Nanobody design against Immunity protein 50 of a polymorphic toxin system

Target sequence: MTLSMEQVSKVSEAFHRFEDGLIISFEFFYLPNEPLAAQVIFHARDHRIKGNVWKKVKVIVGAVEELSAKIKGNQFNSICSGVRILKFDDVWCVEIDGNYDMDADPTSLAQIREDGELYIIGRQIKILEIED

Starting nanobody, numbered sequentially along the chain: QVQLVESGGGLAKPGGSLRLSCVATGTSIKGQNLGWYRQAPGKDRELVAEILSLGVTSYADSVKGRFTISRDDAKNAVYLQMSDLKSEDTAVYYCNIEVFSDDPRSFDSTDYWGQGTRVTVSS

Predicted complex (target, then binder):
């Protein structure tokens, strides 16, 4: 069951786009009899809750068409410019630390492919809270 | 075996209130997405409200401001508080849970549905 852009936007607002959060894992899976899938686990503050409450959030992308990950070994796992979860036609994109003028969202997949270093493009998305 | 049991439906007058409950057995709702759907006679089943595992809620435009979905993971239950009821809210209301695969690498999930509870709003 595919999330709506409204639901995704509300998650993004609740976690302030995961800014100042941490990337726990970035994984992709070639499972038998299943389309390529990928997931990212974030550890970030839930800004809806008074106090400094952190949660682990799993973003799962199914029927992955493309992913890119340029990661240097001495890079910290903190999220600086935020996570964008966007929909272009029938395709979802999850981009981490994309850098765009005036903090604007990219308007096309081509723009993400040109400048993005850490992103997943696929046709299905789910967002879950996980324990630990 | 996963089972969902809805309750709290009935007859209401316009402007009235009802509270629907759905209790799950055979699985935990913790970490899962939950929803309420409805189906009026001669119409397709439509999403009314949804609450994600993260507690994020969404509502159909026709019920925004009048209905509130909530969850109680400790009681394994999901609720729909309906206020300012209108005749167009007359329908059978179904509880839904989307249960994800035990394999942490799988994207697969299964939807489970309750039998429904009838809500009738009339003068």
């Amino acid at each position: 069951m595919t999330l709506s852009m409204e639901q995704v936007s509300k998650v993004s607002e609740a976690f302030h786009r995961f800014e100042d959060g941490l990337i726990i894992s970035f994984e992709f899976f070639y499972l038998p009899n299943e389309p390529l899938a990928a997931q990212v686990i974030f550890h970030a503050r839930d800004h809806r809750i008074k106090g400094n409450v952190w949660k682990k959030v799993k973003v799962i992308v199914g029927a992955v068409e493309e992913l890119s990950a340029k990661i240097k070994g001495n890079q910290f796992n903190s999220i600086c410019s935020g996570v964008r979860i966007l929909k272009f036609d029938d395709v979802w994109c999850v981009e981490i630390d994309g850098n765009y003028d005036m903090d604007a969202d990219p308007t096309s997949l081509a723009q993400i492919r040109e400048d993005g270093e850490l992103y997943i493009i696929g046709r299905q998305i789910k967002i879950l809270e996980i324990e630990d | 075996q996963v089972q969902l049991v809805e309750s709290g439906g009935g007859l209401a007058k316009p402007g009235g209130s009802l509270r629907l409950s759905c209790v799950a057995t055979g699985t935990s709702i913790k970490g899962q997405n939950l929803g309420w759907y409805r189906q009026a006679p001669g119409k397709d089943r439509e999403l009314v409200a949804e609450i994600l595992s993260l507690g994020v809620t969404s509502y159909a435009d026709s019920v925004k401001g009048r209905f509130t979905i909530s969850r109680d993971d400790a009681k394994n239950a999901v609720y729909l508080q309906m206020s300012d009821l209108k005749s167009e809210d007359t329908a059978v209301y179904y509880c839904n849970i989307e249960v994800f695969s035990d394999d942490p690498r799988s994207f697969d999930s299964t939807d489970y549905w309750g039998q429904g509870t009838r809500v009738t709003v009339s003068s």

All structures and binding outcomes here were predicted from modelled interfaces, and none was measured.

Mutant 1. G31F, in CDR1, was predicted to strengthen binding. Gly31 had only grazed target Leu128, whereas Phe31 lay against Glu129, Ile130 and Glu131. The added packing apparently outweighed the lost salt bridges from binder Lys30 and Lys64 to target Glu131 and Glu6. This became the current lead.

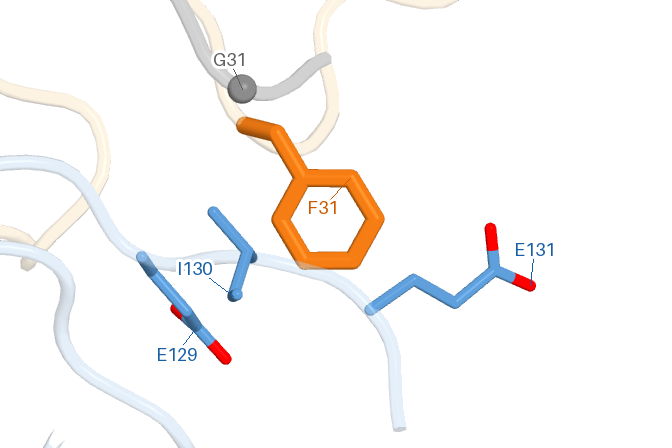
G31F beside target Glu129, Ile130 and Glu131, with the old side chain gray, the new one orange and target residues blue. Only one of the repeated predictions is pictured each time, with dashes for its possible hydrogen bonds; the text goes by what most predictions agree on, which may be fewer bonds.

Mutant 2. E50Q, in CDR2, left predicted binding about the same. Glu50 had hydrogen-bonded to target Gln7, while the neutral amide rested against Met1 instead, perhaps an even trade. The swap was not kept.

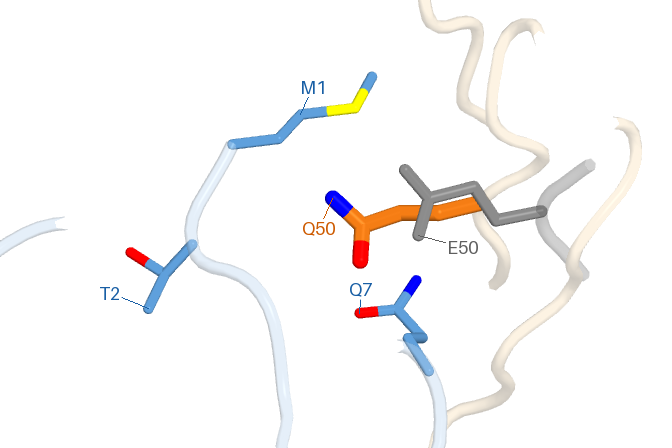
E50Q with target Met1, Thr2 and Gln7.

Mutant 3. F31Y+L54F gave a predicted loss and was dropped. Leu54, in CDR2, had nestled among target Val11, Phe15, Val57, Leu128 and Glu129, with a backbone hydrogen bond to Arg48. A rigid ring may have crowded that site, but the mutant could not be placed reliably, and this comparison did not separate the swaps.

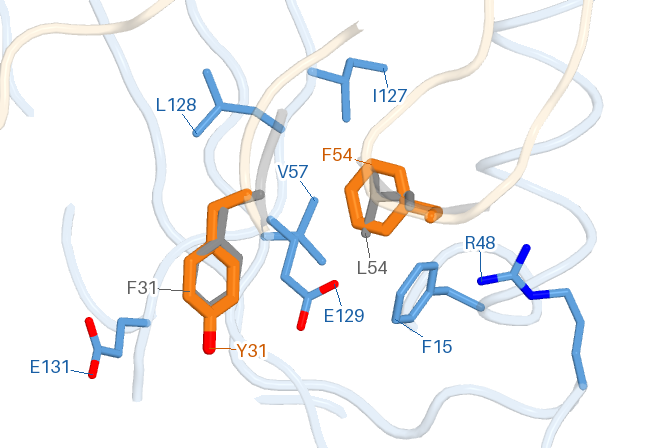
F31Y+L54F with target Phe15, Arg48, Val57, Leu128, Glu129 and Glu131.

Mutant 4. G55S, in CDR2, was computed to be neutral. Gly55 had made only glancing contact with target Arg48, and Ser55 formed a backbone hydrogen bond to it. That bond brought no evident benefit, so glycine stayed.

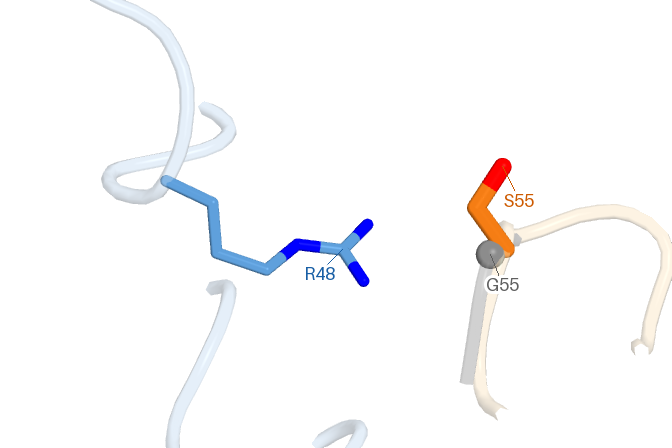
G55S next to target Arg48.

Mutant 5. F107Y, in CDR3, made the nanobody less likely to bind, by the model. Phe107 had covered target Ile60, Val61, Gly62, Gln124, Ile125 and Lys126. Tyr107 kept Ile60 but shifted to Phe29, Leu31 and Ala37, possibly because its hydroxyl fitted the original site poorly. A restored salt bridge from binder Lys64 to target Glu6 and a backbone hydrogen bond from binder Pro104 to target Gln39 did not compensate.

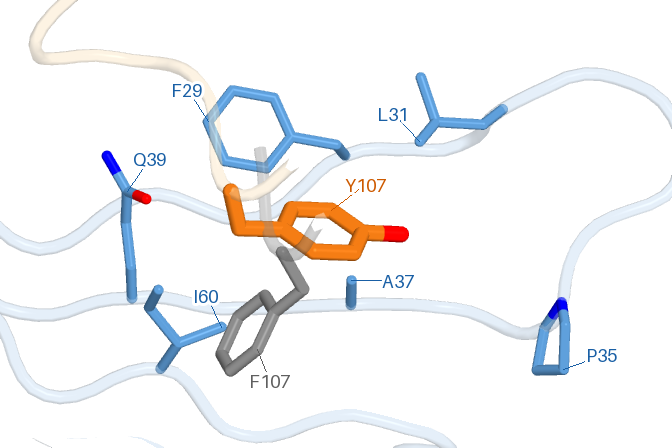
F107Y near target Phe29, Leu31, Ala37 and Ile60, with the old binder laid onto the new pose.

Mutant 6. L54D was predicted to weaken binding greatly. No dependable pose emerged, so the new contacts were unknown. Leucine had sat against target Val11, Phe15 and Val57, and burying a carboxylate among those nonpolar side chains would probably carry a heavy desolvation cost.

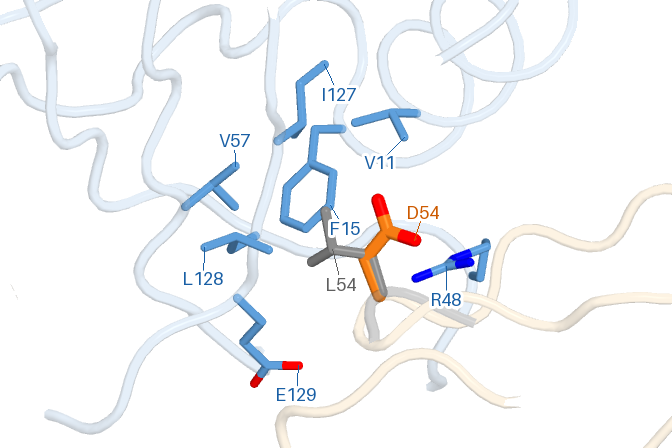
L54D laid onto the earlier design's pose, among target Val11, Phe15, Arg48 and Val57.

Mutant 7. F31Y+R105N made no appreciable predicted difference and was not retained. Tyr31 preserved the packing on target Glu129 through Glu131. In CDR3, Arg105 had leaned on target Phe29, and Asn105 reached Leu31 as well. Tyrosine thus seemed tolerable at 31, pointing to L54F as the likelier problem in mutant 3.

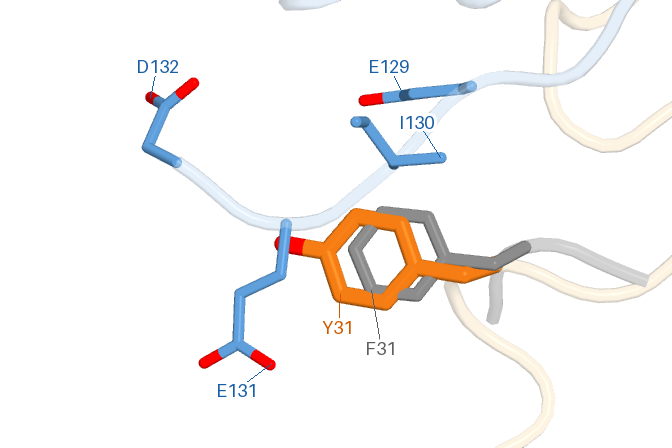
F31Y alongside target Glu129, Ile130, Glu131 and Asp132.

Mutant 8. R105H+F107V produced a large predicted gain. Where Arg105 had touched target Phe29, His105 packed against Glu27 and hydrogen-bonded to it. Val107 left most of the phenylalanine's site and settled on target Phe29, Gln39 and Ile60. Elsewhere, binder Asn33 gained a hydrogen bond to the target's Ile127 backbone, binder Glu98 packed against target Lys126, and binder Lys64 regained its salt bridge. The changes suggested a better-seated CDR3, though neither swap could be credited alone. Both joined G31F in the current lead.

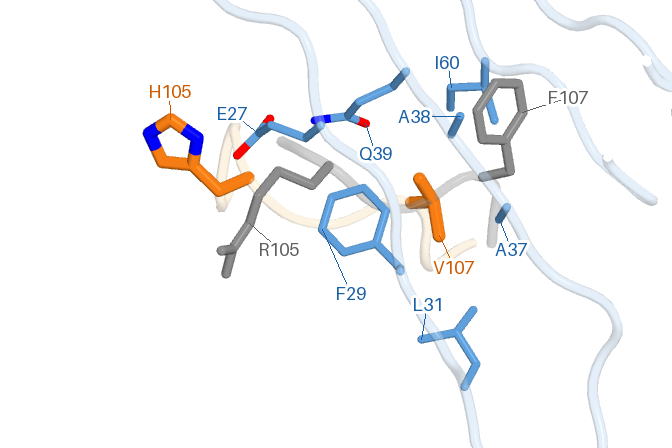
R105H+F107V near target Glu27, Phe29, Gln39 and Ile60, with the old binder laid onto the new pose.

Mutant 9. With S58D, in CDR2, computed binding held steady. Like serine, Asp58 lay against target Gln7. It added a hydrogen bond to target Ser4 but brought negative charge close to Glu6, and these effects may have cancelled. Ser58 was retained.

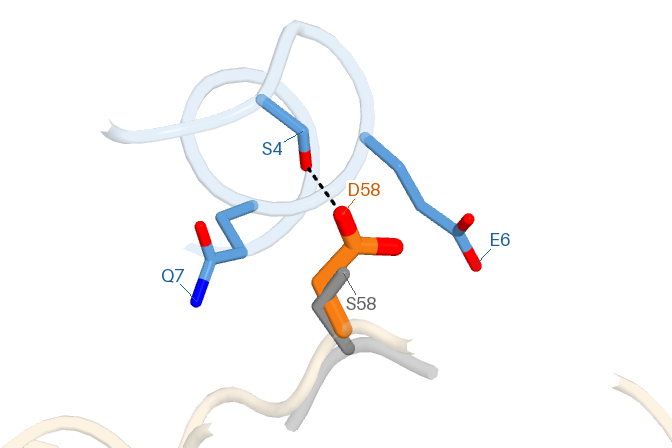
S58D with target Ser4, Glu6 and Gln7.

Mutant 10. F31N+L54K was computed to be strongly unfavorable. Asn31 gave up the ring's packing and merely brushed target Leu128. Lys54 kept contact with target Glu129 and formed a salt bridge to Glu131, but abandoned Val11, Phe15, Val57 and Arg48. Polar gains, including a hydrogen bond from binder Ser58 to target Ser4, seemingly could not replace the lost packing.

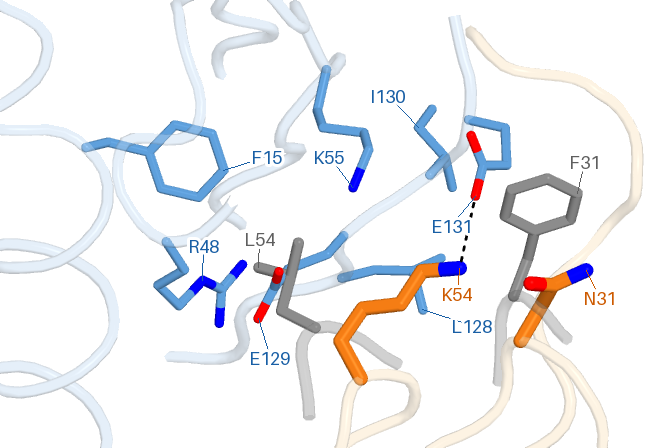
F31N+L54K with target Phe15, Arg48 and Leu128 through Glu131.

Mutant 11. F31G was predicted to weaken binding. Without the ring against target Glu129, Ile130 and Glu131, position 31 scarcely reached Leu128 and Glu129. Although binder Glu98 gained a hydrogen bond to the target's Met1 backbone, the result agreed with mutant 1: Phe31 still mattered after the CDR3 swaps.

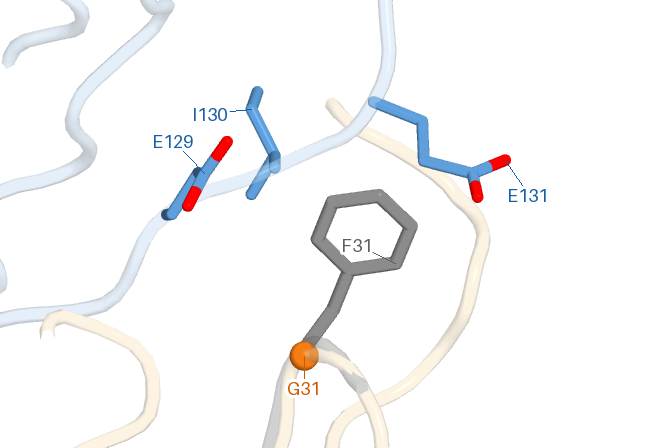
F31G beside target Glu129, Ile130 and Glu131.

Mutant 12. S106Y, in CDR3, brought a predicted loss. Serine and tyrosine made the same backbone hydrogen bond to target Lys58, so the contacts did not explain the result. The current lead kept Ser106.

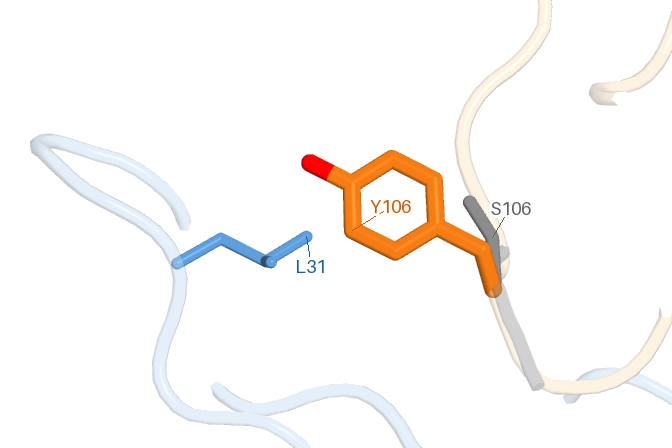
S106Y near target Leu31.

Mutant 13. V107L was less likely to bind than the current lead, by the model. Leu107 kept target Ile60 and added a backbone hydrogen bond to Lys126, but lost Phe29 and Gln39. Binder His105 picked up target Phe29, while binder Asn33 lost its hydrogen bond, and Glu98 and Phe100 stopped packing against target Lys126 and Ile60, respectively. The longer side chain probably displaced the loop.

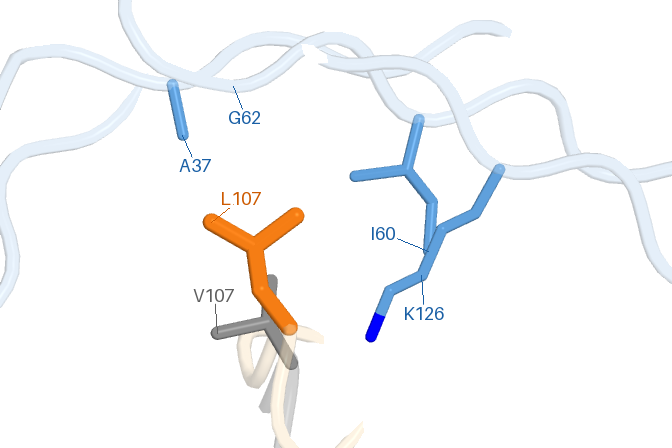
V107L near target Ala37, Ile60, Gly62 and Lys126, with the old binder laid onto the new pose.

Mutant 14. E50Q, now on the G31F+R105H+F107V background, was computed to be favorable. Glu50 had touched target Met1 and hydrogen-bonded to Gln7, and Gln50 kept only the Met1 contact. A neutral group may have been easier to bury in this pose, but the contacts did not clearly explain the difference from mutant 2. The swap entered the current lead.

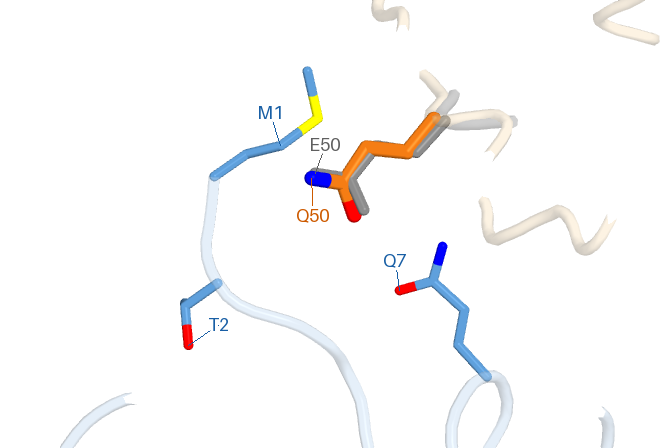
E50Q beside target Met1, Thr2 and Gln7.

Mutant 15. G35L+F100W was predicted to weaken binding. In CDR1, Leu35 pressed against target Met1, which glycine had hardly reached, but binder Asn33 and Gln50 lost their packing there. In CDR3, Trp100 covered target Ile60, Lys126 and Leu128 just as phenylalanine had, while binder Glu98 lost its packing on target Lys126. Either larger residue might have pushed its neighbours aside, and neither was kept.

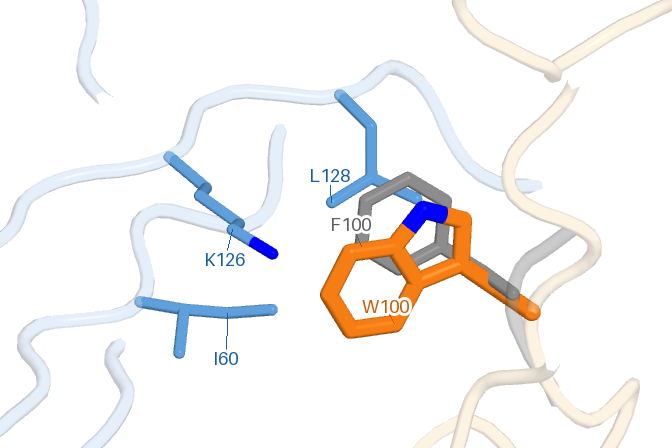
F100W with target Ile60, Lys126 and Leu128.

Mutant 16. N33R, in CDR1, caused a large predicted loss. Asn33 had rested against target Met1 and hydrogen-bonded to the Ile127 backbone. The mutant's placement was too uncertain to assign contacts, but a long, charged arginine plausibly could not fit where the short amide had.

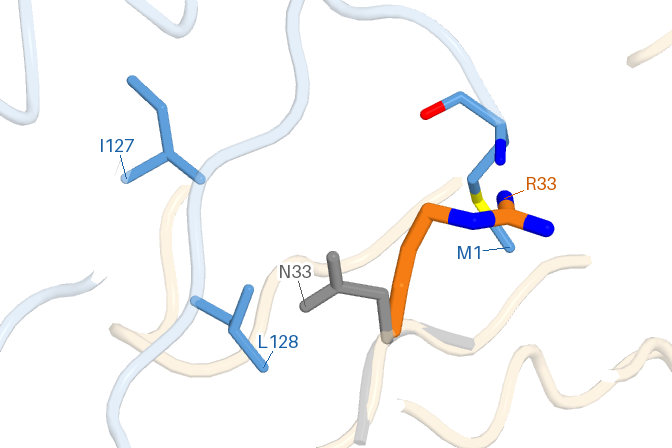
N33R laid onto the earlier design's pose, with target Met1, Ile127 and Leu128.

The best design overall was mutant 14, carrying G31F+E50Q+R105H+F107V. Its interface was modelled with confidence, and it was predicted to be far more likely to bind than the starting nanobody.

Final sequence: QVQLVESGGGLAKPGGSLRLSCVATGTSIKFQNLGWYRQAPGKDRELVAQILSLGVTSYADSVKGRFTISRDDAKNAVYLQMSDLKSEDTAVYYCNIEVFSDDPHSVDSTDYWGQGTRVTVSS

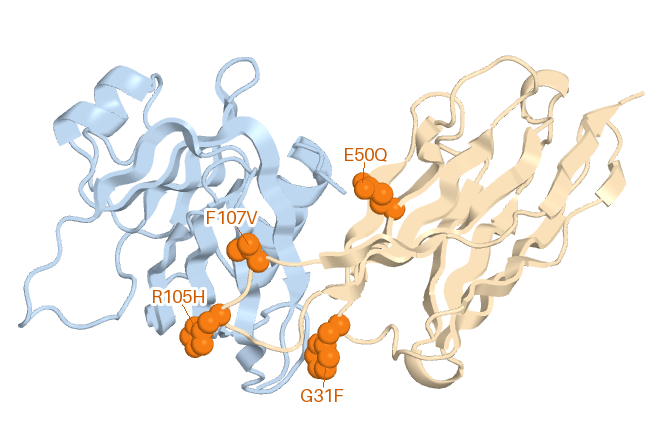
The final complex, with the target pale blue, the binder pale orange and the side chains of G31F+E50Q+R105H+F107V as orange spheres.

Against this target, the predictions favored an aromatic ring at binder position 31, lying along target Glu129 through Glu131, and leucine at 54, in the nonpolar site formed by target Val11, Phe15 and Val57. They also favored the short amide of Asn33, bonded to the target's Ile127 backbone. In CDR3, the preferred pairing was histidine at 105, hydrogen-bonded to target Glu27, with compact valine at 107, against target Phe29, Gln39 and Ile60. Neutral glutamine at 50, beside target Met1, helped only once that pair was present. Binder Glu98 and Phe100 supported the modelled interface with a salt bridge and packing around target Lys126.

The predictions argued against charge at 54, arginine at 33, removing the ring at 31, and leucine or tyrosine at 107. Extra bulk was also disfavored at 106, at 35 and 100 together, and probably at 54. Added hydrogen bonds at 55 and 58 brought no computed gain, so the model favored preserving close, well-sized packing over simply adding polar contacts.